# Editing an antibody against a DUF7455 protein

The target is a DUF7455 domain-containing protein from Actinomycetes, and the sequence used here may be just one domain of it.

Target sequence: MPDIATTPPISLPLTASDRCDRCGAAAKVRAVLPNGGELLFCRHHFNEHEARLVEMQATVDQSAGELV

The site spans two loops (Cys20 to Gly24, and Pro34 to Asn35), strand residues Leu33 and Gly36 to Phe41, and a helical face bearing His49, Arg52, Leu53 and Met56. The binder is an antibody Fv, with residues numbered sequentially along each chain.

Starting design: VH: EVQLQQSGAELVRAGSSVKMSCKASGYTFTDYEMNWVKQRPGQGLEWIGYILTFSGRTKYNEKFKGKTTLTVDKSSSTAYMQLRSLTSEDSAVYFCARGPDPLQPGWFEYWGQGTTLTVSS VL: DISMTQGTSSLSARLGDRVTISCRASQDISNYLNWYQQKPDGTVSLLIYYASKLQSGVPSRFSGSGSGTDYSLTISTLEQEDIATYFCQQDYLFPFTFGGGTKLEIK

This is the structural model for those sequences.
Amino acid sequence: MPDIATTPPISLPLTASDRCDRCGAAAKVRAVLPNGGELLFCRHHFNEHEARLVEMQATVDQSAGELV
Amino acid sequence: EVQLQQSGAELVRAGSSVKMSCKASGYTFTDYEMNWVKQRPGQGLEWIGYILTFSGRTKYNEKFKGKTTLTVDKSSSTAYMQLRSLTSEDSAVYFCARGPDPLQPGWFEYWGQGTTLTVSS
Amino acid sequence: DISMTQGTSSLSARLGDRVTISCRASQDISNYLNWYQQKPDGTVSLLIYYASKLQSGVPSRFSGSGSGTDYSLTISTLEQEDIATYFCQQDYLFPFTFGGGTKLEIK
């Protein structure tokens, strides 16, 4: 179970065409903020912001393996 | 010092398109989203949408989908808004406004001076 | 969409008065409420965010309060430079929405 809220949204899996909103590398994490805002992160930028995402109660969906 | 400098007033005919600009300085442009807000004469403010300035991904108020296209040029630290199929309802002052942080896109900490658009028939 | 209502569109007060401007949301917005000032020349600036937090550089005579659906902006001692229109805005859910504004004049 991820350390962040694990009720992932029903959304399309991340693909190679999905890019980090901070650097343009392949996105590995989709974060949905409580207000409905969506950010895509590579591992580096997810790690950099993880504590804030937990504090904000963001819903995190990672592309590694299926969560179903 | 953070500054958002918007392009000058526009007078355009109904049915045409217009593209206005918002040039940012005093901060790392790609670290923050850019929001756009409409103010009609004697009316309140309406949020149009934002653009994530590094990736170009957008979120629009549903009212403005199809009307509005947001883009950026990272090399010039400039955000753009294009309005299409102009009508008199599009006559307004348009602001760009920077949010505090892409992780907290909510309040608009810095505002441009506004671009006045007048649509003539 | 969450609608934001500022019950008074225009307000006159004297220099030195305590002025309170109200804002009501159509649902609980959990303090995700911001206040902006638009000067007569059209310039807009942030005053208050998260219901009660004062933006850097804003005079301490401005304060925000409230919770749930009901919020207020207070100017403790009105000054000439406070002639402006004041807008509330919720950032709880998209689309972000603004109140209709309250124009403040000095009589």

All structures and binding effects described here are computed, and none has been measured. Each round edits the running best, initially the starting design, and is compared with it.

## Round 1: What does light-chain Leu93Phe do?

Prediction: The modelled interface is essentially unchanged. Leu93 rests against target Asn35, while the phenylalanine cannot be placed reliably. Extra hydrophobic bulk offers no evident benefit beside this polar residue, and leucine stays.

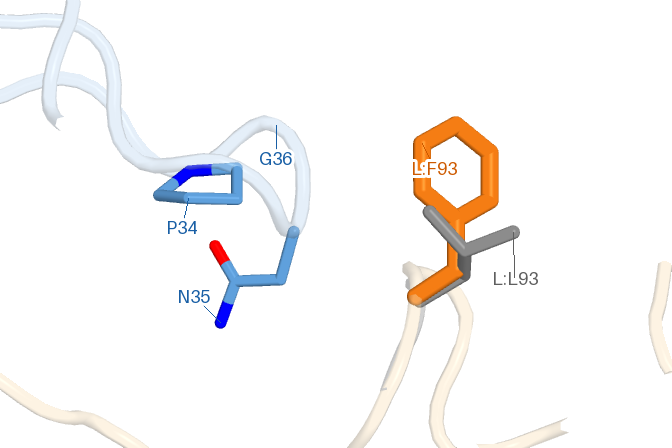
Light-chain Leu93Phe near target Pro34, Asn35 and Gly36, with the old side chain gray, the new one orange and target residues blue. These views use one predicted model apiece and draw its polar contacts as dashes; the text follows the consensus of the predictions, so the two can differ.

## Round 2: How does heavy-chain Tyr50His fare?

Prediction: The modelled interface holds about level. Tyr50 only grazes target Gly37 and Glu38, so there may be little to lose, though the histidine's position is uncertain. Tyrosine is kept.

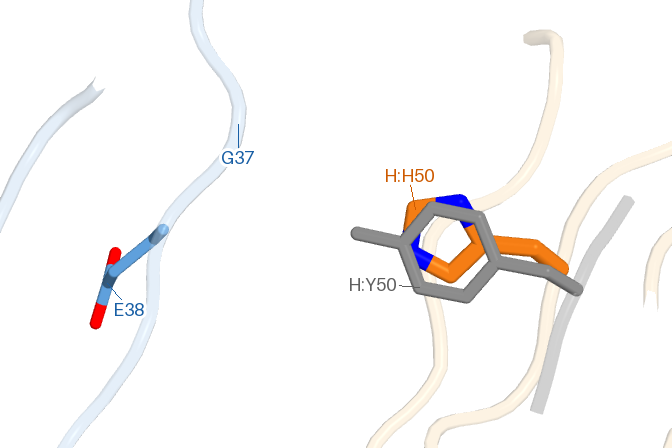
Heavy-chain Tyr50His beside target Gly37 and Glu38.

## Round 3: What follows from heavy-chain Arg57Met?

Prediction: The modelled interface deteriorates. Arg57 forms salt bridges with target Asp21 and Glu38 and lies against target Leu40. The variant has no dependable structure, but neutral methionine cannot supply those charge pairs, which probably explains the loss. Arginine stays.

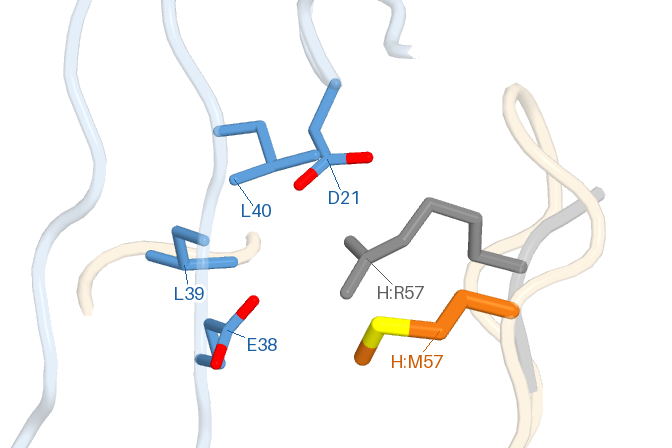
Heavy-chain Arg57Met with target Asp21, Glu38 and Leu40.

## Round 4: What about heavy-chain Tyr50Leu + Asp101Lys?

Prediction: With this pair, the modelled interface deteriorates. Tyr50 has only marginal contact, whereas Asp101 makes a salt bridge with target Arg52. Lysine could turn that attraction into repulsion, but neither new residue is reliably placed, and their effects cannot be separated. Both edits are dropped.

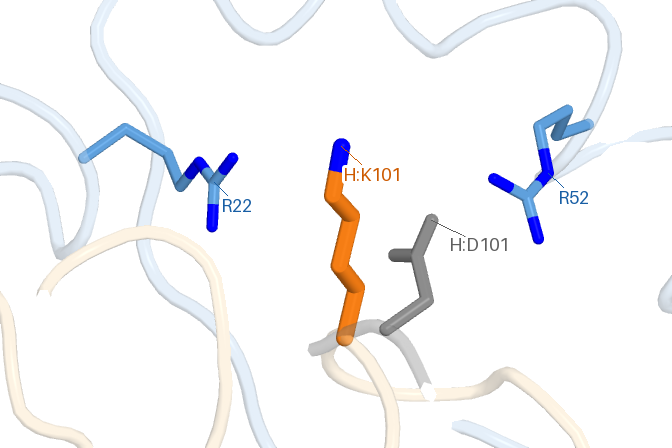
Heavy-chain Asp101Lys, overlaid on the earlier design's pose, with target Arg22 and Arg52.

## Round 5: What does heavy-chain Phe54Lys change?

Prediction: The modelled interface deteriorates. The Phe54 ring lies along target Asp21, Arg22 and Cys23. Where lysine would sit is unclear, but it plausibly sacrifices a broad contact surface while bringing positive charge near target Arg22. Phenylalanine remains.

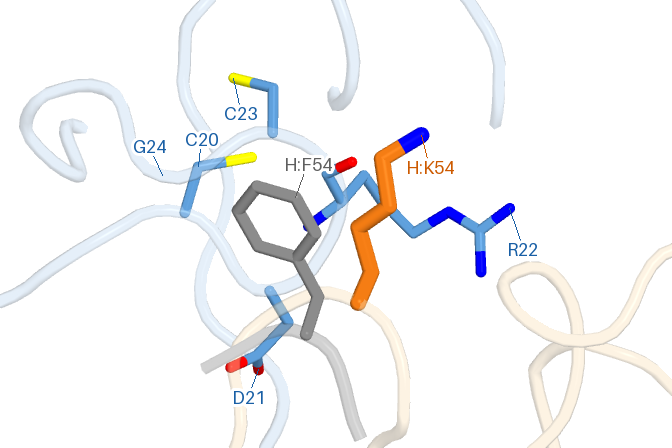
Heavy-chain Phe54Lys at the target loop from Cys20 to Gly24.

## Round 6: How does heavy-chain Pro105Ile + light-chain Asp91Asn fare?

Prediction: The modelled interface improves, giving a new running best. Ile105 keeps proline's contact with target Leu33 and adds a backbone hydrogen bond to target Asn35. Asn91 also makes a backbone hydrogen bond to Asn35, which the aspartate only brushed.

Elsewhere, light-chain Leu93 loses its packing against Asn35, light-chain Phe94 loses its backbone bond there, and heavy-chain Leu103 leaves target Leu39. Replacing proline frees a backbone NH, and replacing aspartate removes a charge. Either could suit this neutral, polar loop, so neither gets sole credit.

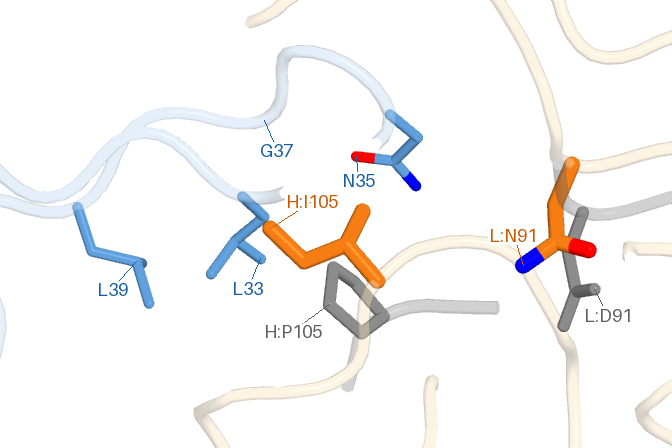
Heavy-chain Pro105Ile + light-chain Asp91Asn with target Leu33, Asn35, Gly37 and Leu39.

## Round 7: What follows from light-chain Leu93Asn?

Prediction: The modelled interface improves, and the edit is carried forward. Both the old and new residues merely skim target Asn35, and heavy-chain Pro102 loses its packing against target Arg22. The contacts do not explain the gain, though a polar side chain may suit this edge position.

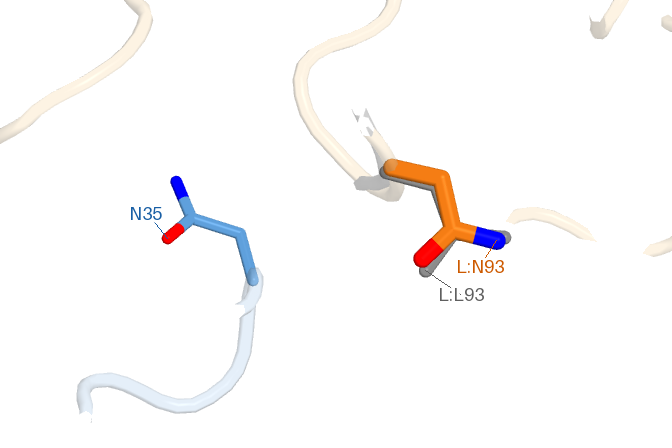
Light-chain Leu93Asn beside target Asn35.

## Round 8: What does heavy-chain Asp101Leu do?

Prediction: The modelled interface deteriorates sharply. Leucine has no trustworthy placement and cannot reproduce the salt bridge from Asp101 to target Arg52. Consistent with round 4, this single edit suggests that negative charge matters here. Aspartate is retained.

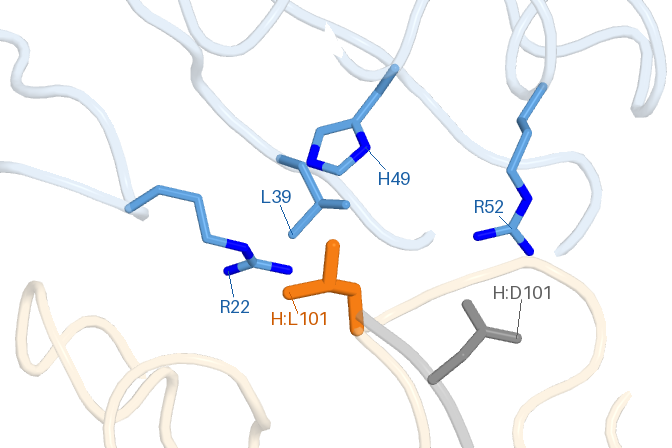
Heavy-chain Asp101Leu, overlaid on the earlier design's pose, with target Arg22, Leu39, His49 and Arg52.

## Round 9: What about heavy-chain Phe54Arg + light-chain Phe94Leu?

Prediction: The modelled interface deteriorates greatly, and neither edit is kept. Arg54 still touches target Asp21 to Cys23 and hydrogen-bonds to the Arg22 backbone, but loses the ring's contact with Gly24. Leu94 keeps target Gly36, loses Gly37 and gains a backbone bond with Asn35.

Heavy-chain Tyr50 also gains a bond to the target Glu38 backbone, and light-chain Phe96 meets Asn35. These additions may not make up for flat rings lying against glycines, although either edit could be responsible.

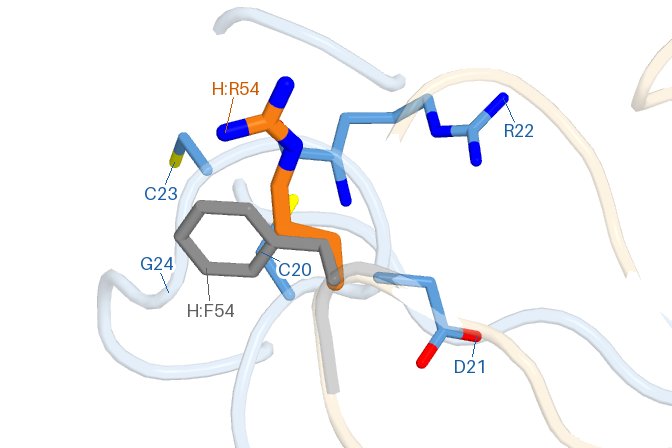
Heavy-chain Phe54Arg at target Cys20 to Gly24.

## Round 10: What does heavy-chain Gln104Asp change?

Prediction: The modelled interface improves, and this becomes the running best. Gln104 hardly reaches target Arg52 and Met56, whereas Asp104 forms a salt bridge with Arg52. The charge pair seems to outweigh the loss of the backbone bond between light-chain Asn91 and target Asn35.

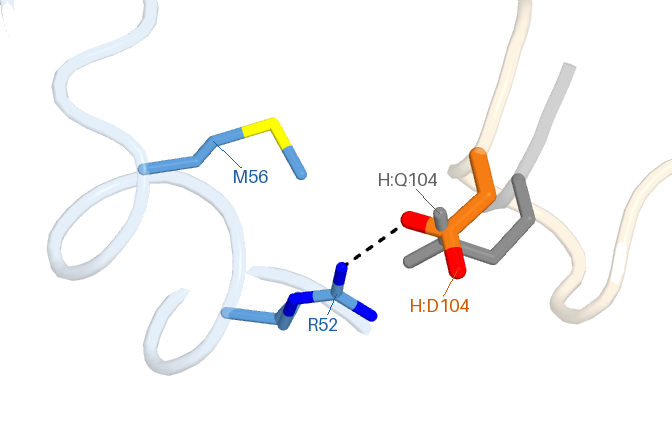
Heavy-chain Gln104Asp with target Arg52 and Met56.

## Round 11: How does light-chain Tyr32His fare?

Prediction: Little changes in the modelled interface. Tyr32 has only a glancing contact with target Pro34, and histidine makes no lasting one, suggesting a peripheral position. Tyrosine stays.

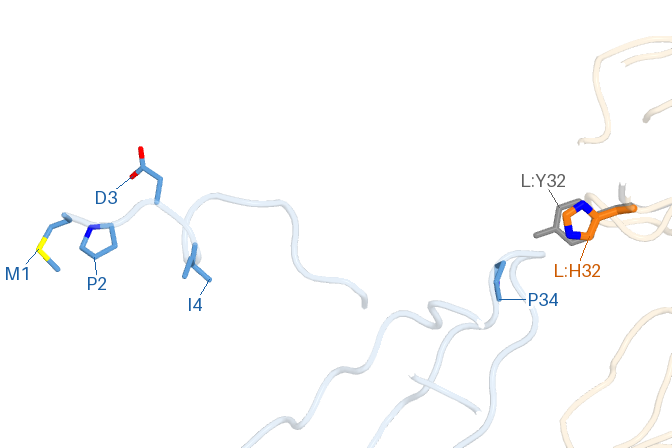
Light-chain Tyr32His with target Pro34 and Met1 to Ile4.

## Round 12: What follows from heavy-chain Ile105Lys + light-chain Lys53Arg?

Prediction: The modelled interface deteriorates severely, so both edits are dropped. Lys105 keeps the backbone bond to target Asn35, but gives up isoleucine's hydrophobic contacts with target Leu33 and Leu39 and puts positive charge near target Arg22. Heavy-chain Asp31 also loses its backbone bond to Arg22. Light-chain position 53 has no consistent target contact in either form, making Lys105 the likelier, though unproven, cause.

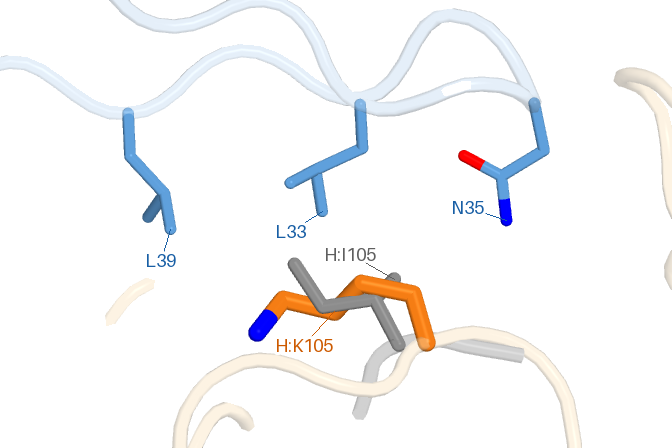
Heavy-chain Ile105Lys with target Leu33, Asn35 and Leu39.

## Round 13: What does heavy-chain Pro102Trp do?

Prediction: The modelled interface deteriorates markedly. Tryptophan spreads across target Asp21, Arg22, Leu39 and Phe41, but proline's backbone hydrogen bond to Arg22 disappears. Heavy-chain Asp31 trades its own backbone bond to Arg22 for a salt bridge, and heavy-chain Leu103 loses target Met56. Proline, which stays, may hold a loop shape that the bulky ring disturbs.

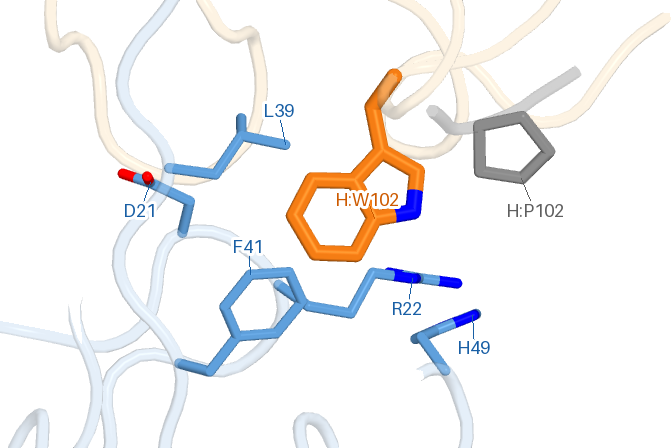
Heavy-chain Pro102Trp among target Asp21, Arg22, Leu39 and Phe41.

## Round 14: What about light-chain Phe94Leu + Phe96Met?

Prediction: The modelled interface deteriorates steeply, and both phenylalanines stay. Leu94 gains a backbone bond with target Asn35 but no longer covers Gly36 and Gly37, while Met96 loses the ring's contact with Asn35. Heavy-chain Tyr50 again bonds to the target Glu38 backbone. Lost aromatic packing is a plausible cause, with each edit's share unknown.

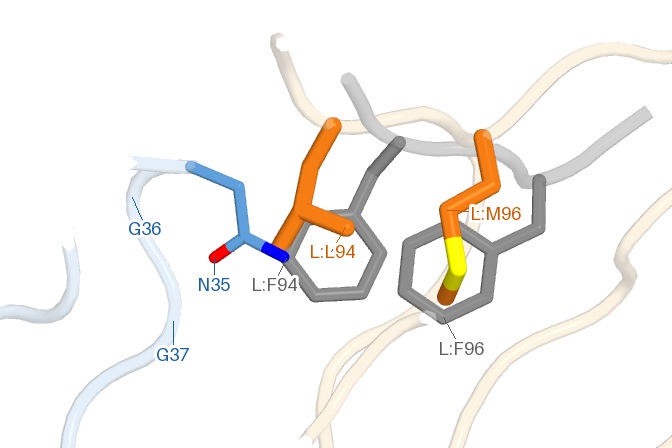
Light-chain Phe94Leu + Phe96Met at target Asn35, Gly36 and Gly37.

## Round 15: What does heavy-chain Ser55Asp change?

Prediction: The modelled interface deteriorates by a wide margin. Ser55 nestles against target Asp21 and hydrogen-bonds to it. The variant's geometry is unresolved, but aspartate would probably set two negative charges side by side. Serine is kept.

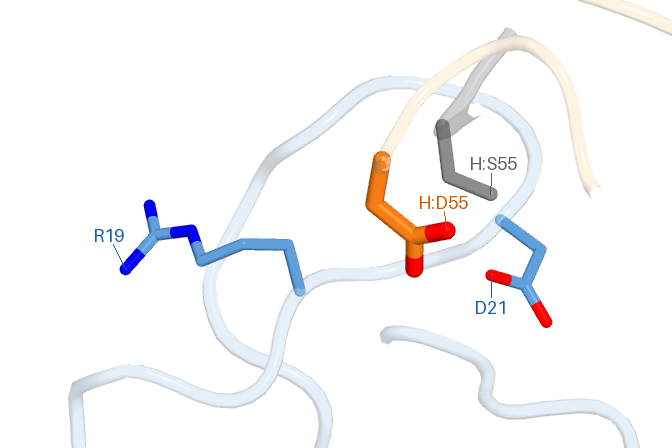
Heavy-chain Ser55Asp near target Arg19 and Asp21.

## Round 16: How does heavy-chain Leu103Asn fare?

Prediction: The modelled interface deteriorates sharply, so leucine stays. Leu103 sits against target His49, Arg52, Leu53 and Met56. Asparagine exchanges the Arg52 contact for target Leu39 and hydrogen-bonds to target Arg22 and His49.

Heavy-chain Asp104 gains contact with Met56 and light-chain Asn91 regains its bond to target Asn35, while heavy-chain Asp31 loses its backbone bond to Arg22. Burying a polar amide in this largely hydrophobic patch may cost more than the new bonds return.

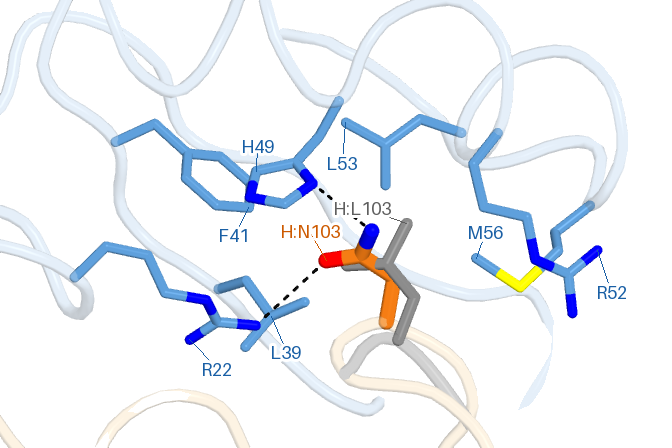
Heavy-chain Leu103Asn with target Arg22, His49, Arg52, Leu53 and Met56.

## Round 17: What follows from heavy-chain Leu103Phe?

Prediction: The modelled interface deteriorates greatly. Phenylalanine keeps leucine's helix contacts and adds target Leu39 and Phe41, yet heavy-chain Asp31 and Pro102 both lose their backbone bonds to target Arg22. The larger ring may displace its neighbours, suggesting that size matters alongside hydrophobicity. Leucine remains.

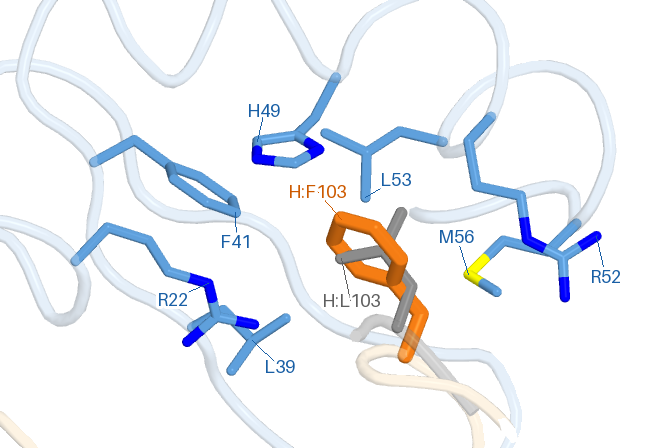
Heavy-chain Leu103Phe with target Arg22, Leu39, Phe41, His49 and Met56.

## Round 18: What does light-chain Phe94His do?

Prediction: The modelled interface deteriorates severely, and the edit is discarded. Phe94 covers target Asn35, Gly36 and Gly37, which histidine only brushes. Glycines leave the backbone accessible, and a broad, nonpolar ring probably fits there better than a smaller, polar one.

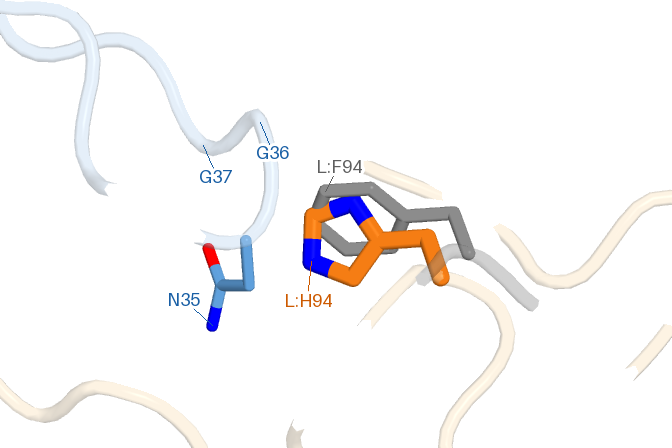
Light-chain Phe94His at target Asn35, Gly36 and Gly37.

## The final design

The overall best is the round 10 design, carrying heavy-chain Gln104Asp + Pro105Ile and light-chain Asp91Asn + Leu93Asn. Its modelled interface improves greatly on the starting one and is predicted with moderate confidence.

Final design: VH: EVQLQQSGAELVRAGSSVKMSCKASGYTFTDYEMNWVKQRPGQGLEWIGYILTFSGRTKYNEKFKGKTTLTVDKSSSTAYMQLRSLTSEDSAVYFCARGPDPLDIGWFEYWGQGTTLTVSS VL: DISMTQGTSSLSARLGDRVTISCRASQDISNYLNWYQQKPDGTVSLLIYYASKLQSGVPSRFSGSGSGTDYSLTISTLEQEDIATYFCQQNYNFPFTFGGGTKLEIK

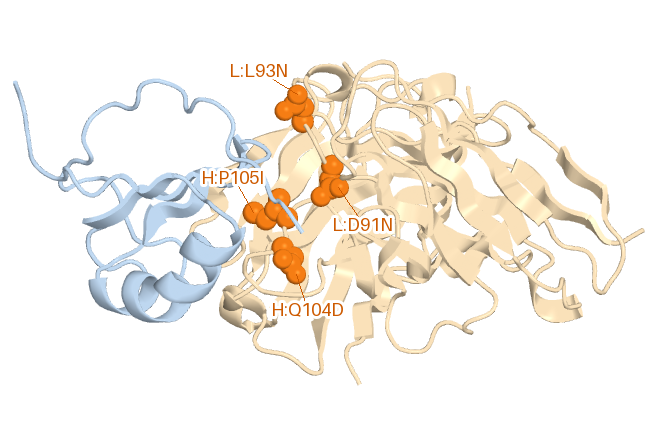
The whole final complex, with the target pale blue, the binder pale orange and side chains that differ from the start as orange spheres.

## What this target wants from a binder

In the third heavy-chain binding loop, the predictions favor acidic residues around a compact hydrophobic one. Asp104 pairs with target Arg52, and Leu103 fits the helix better than polar asparagine or bulky phenylalanine. Asp101 appears important before Asp104 arrives, although its salt bridge is not among the final contacts. Ile105, introduced only with a partner edit, covers target Leu33 and Leu39.

Around target Asp21 and Arg22, they favor positive heavy-chain Arg57, small hydrogen-bonding Ser55 and aromatic Phe54, along with backbone bonds from heavy-chain Asp31 and Pro102. At target Asn35 to Gly37, they favor light-chain Phe94, with polar Asn93 alongside. Support for light-chain Asn91 and Phe96 comes only from paired edits.

The predictions argue against negative charge beside target Asp21 and, less directly, positive charge near target Arg22 or Arg52. They also disfavor extra contacts gained at the expense of aromatic packing or the backbone bonds to Arg22.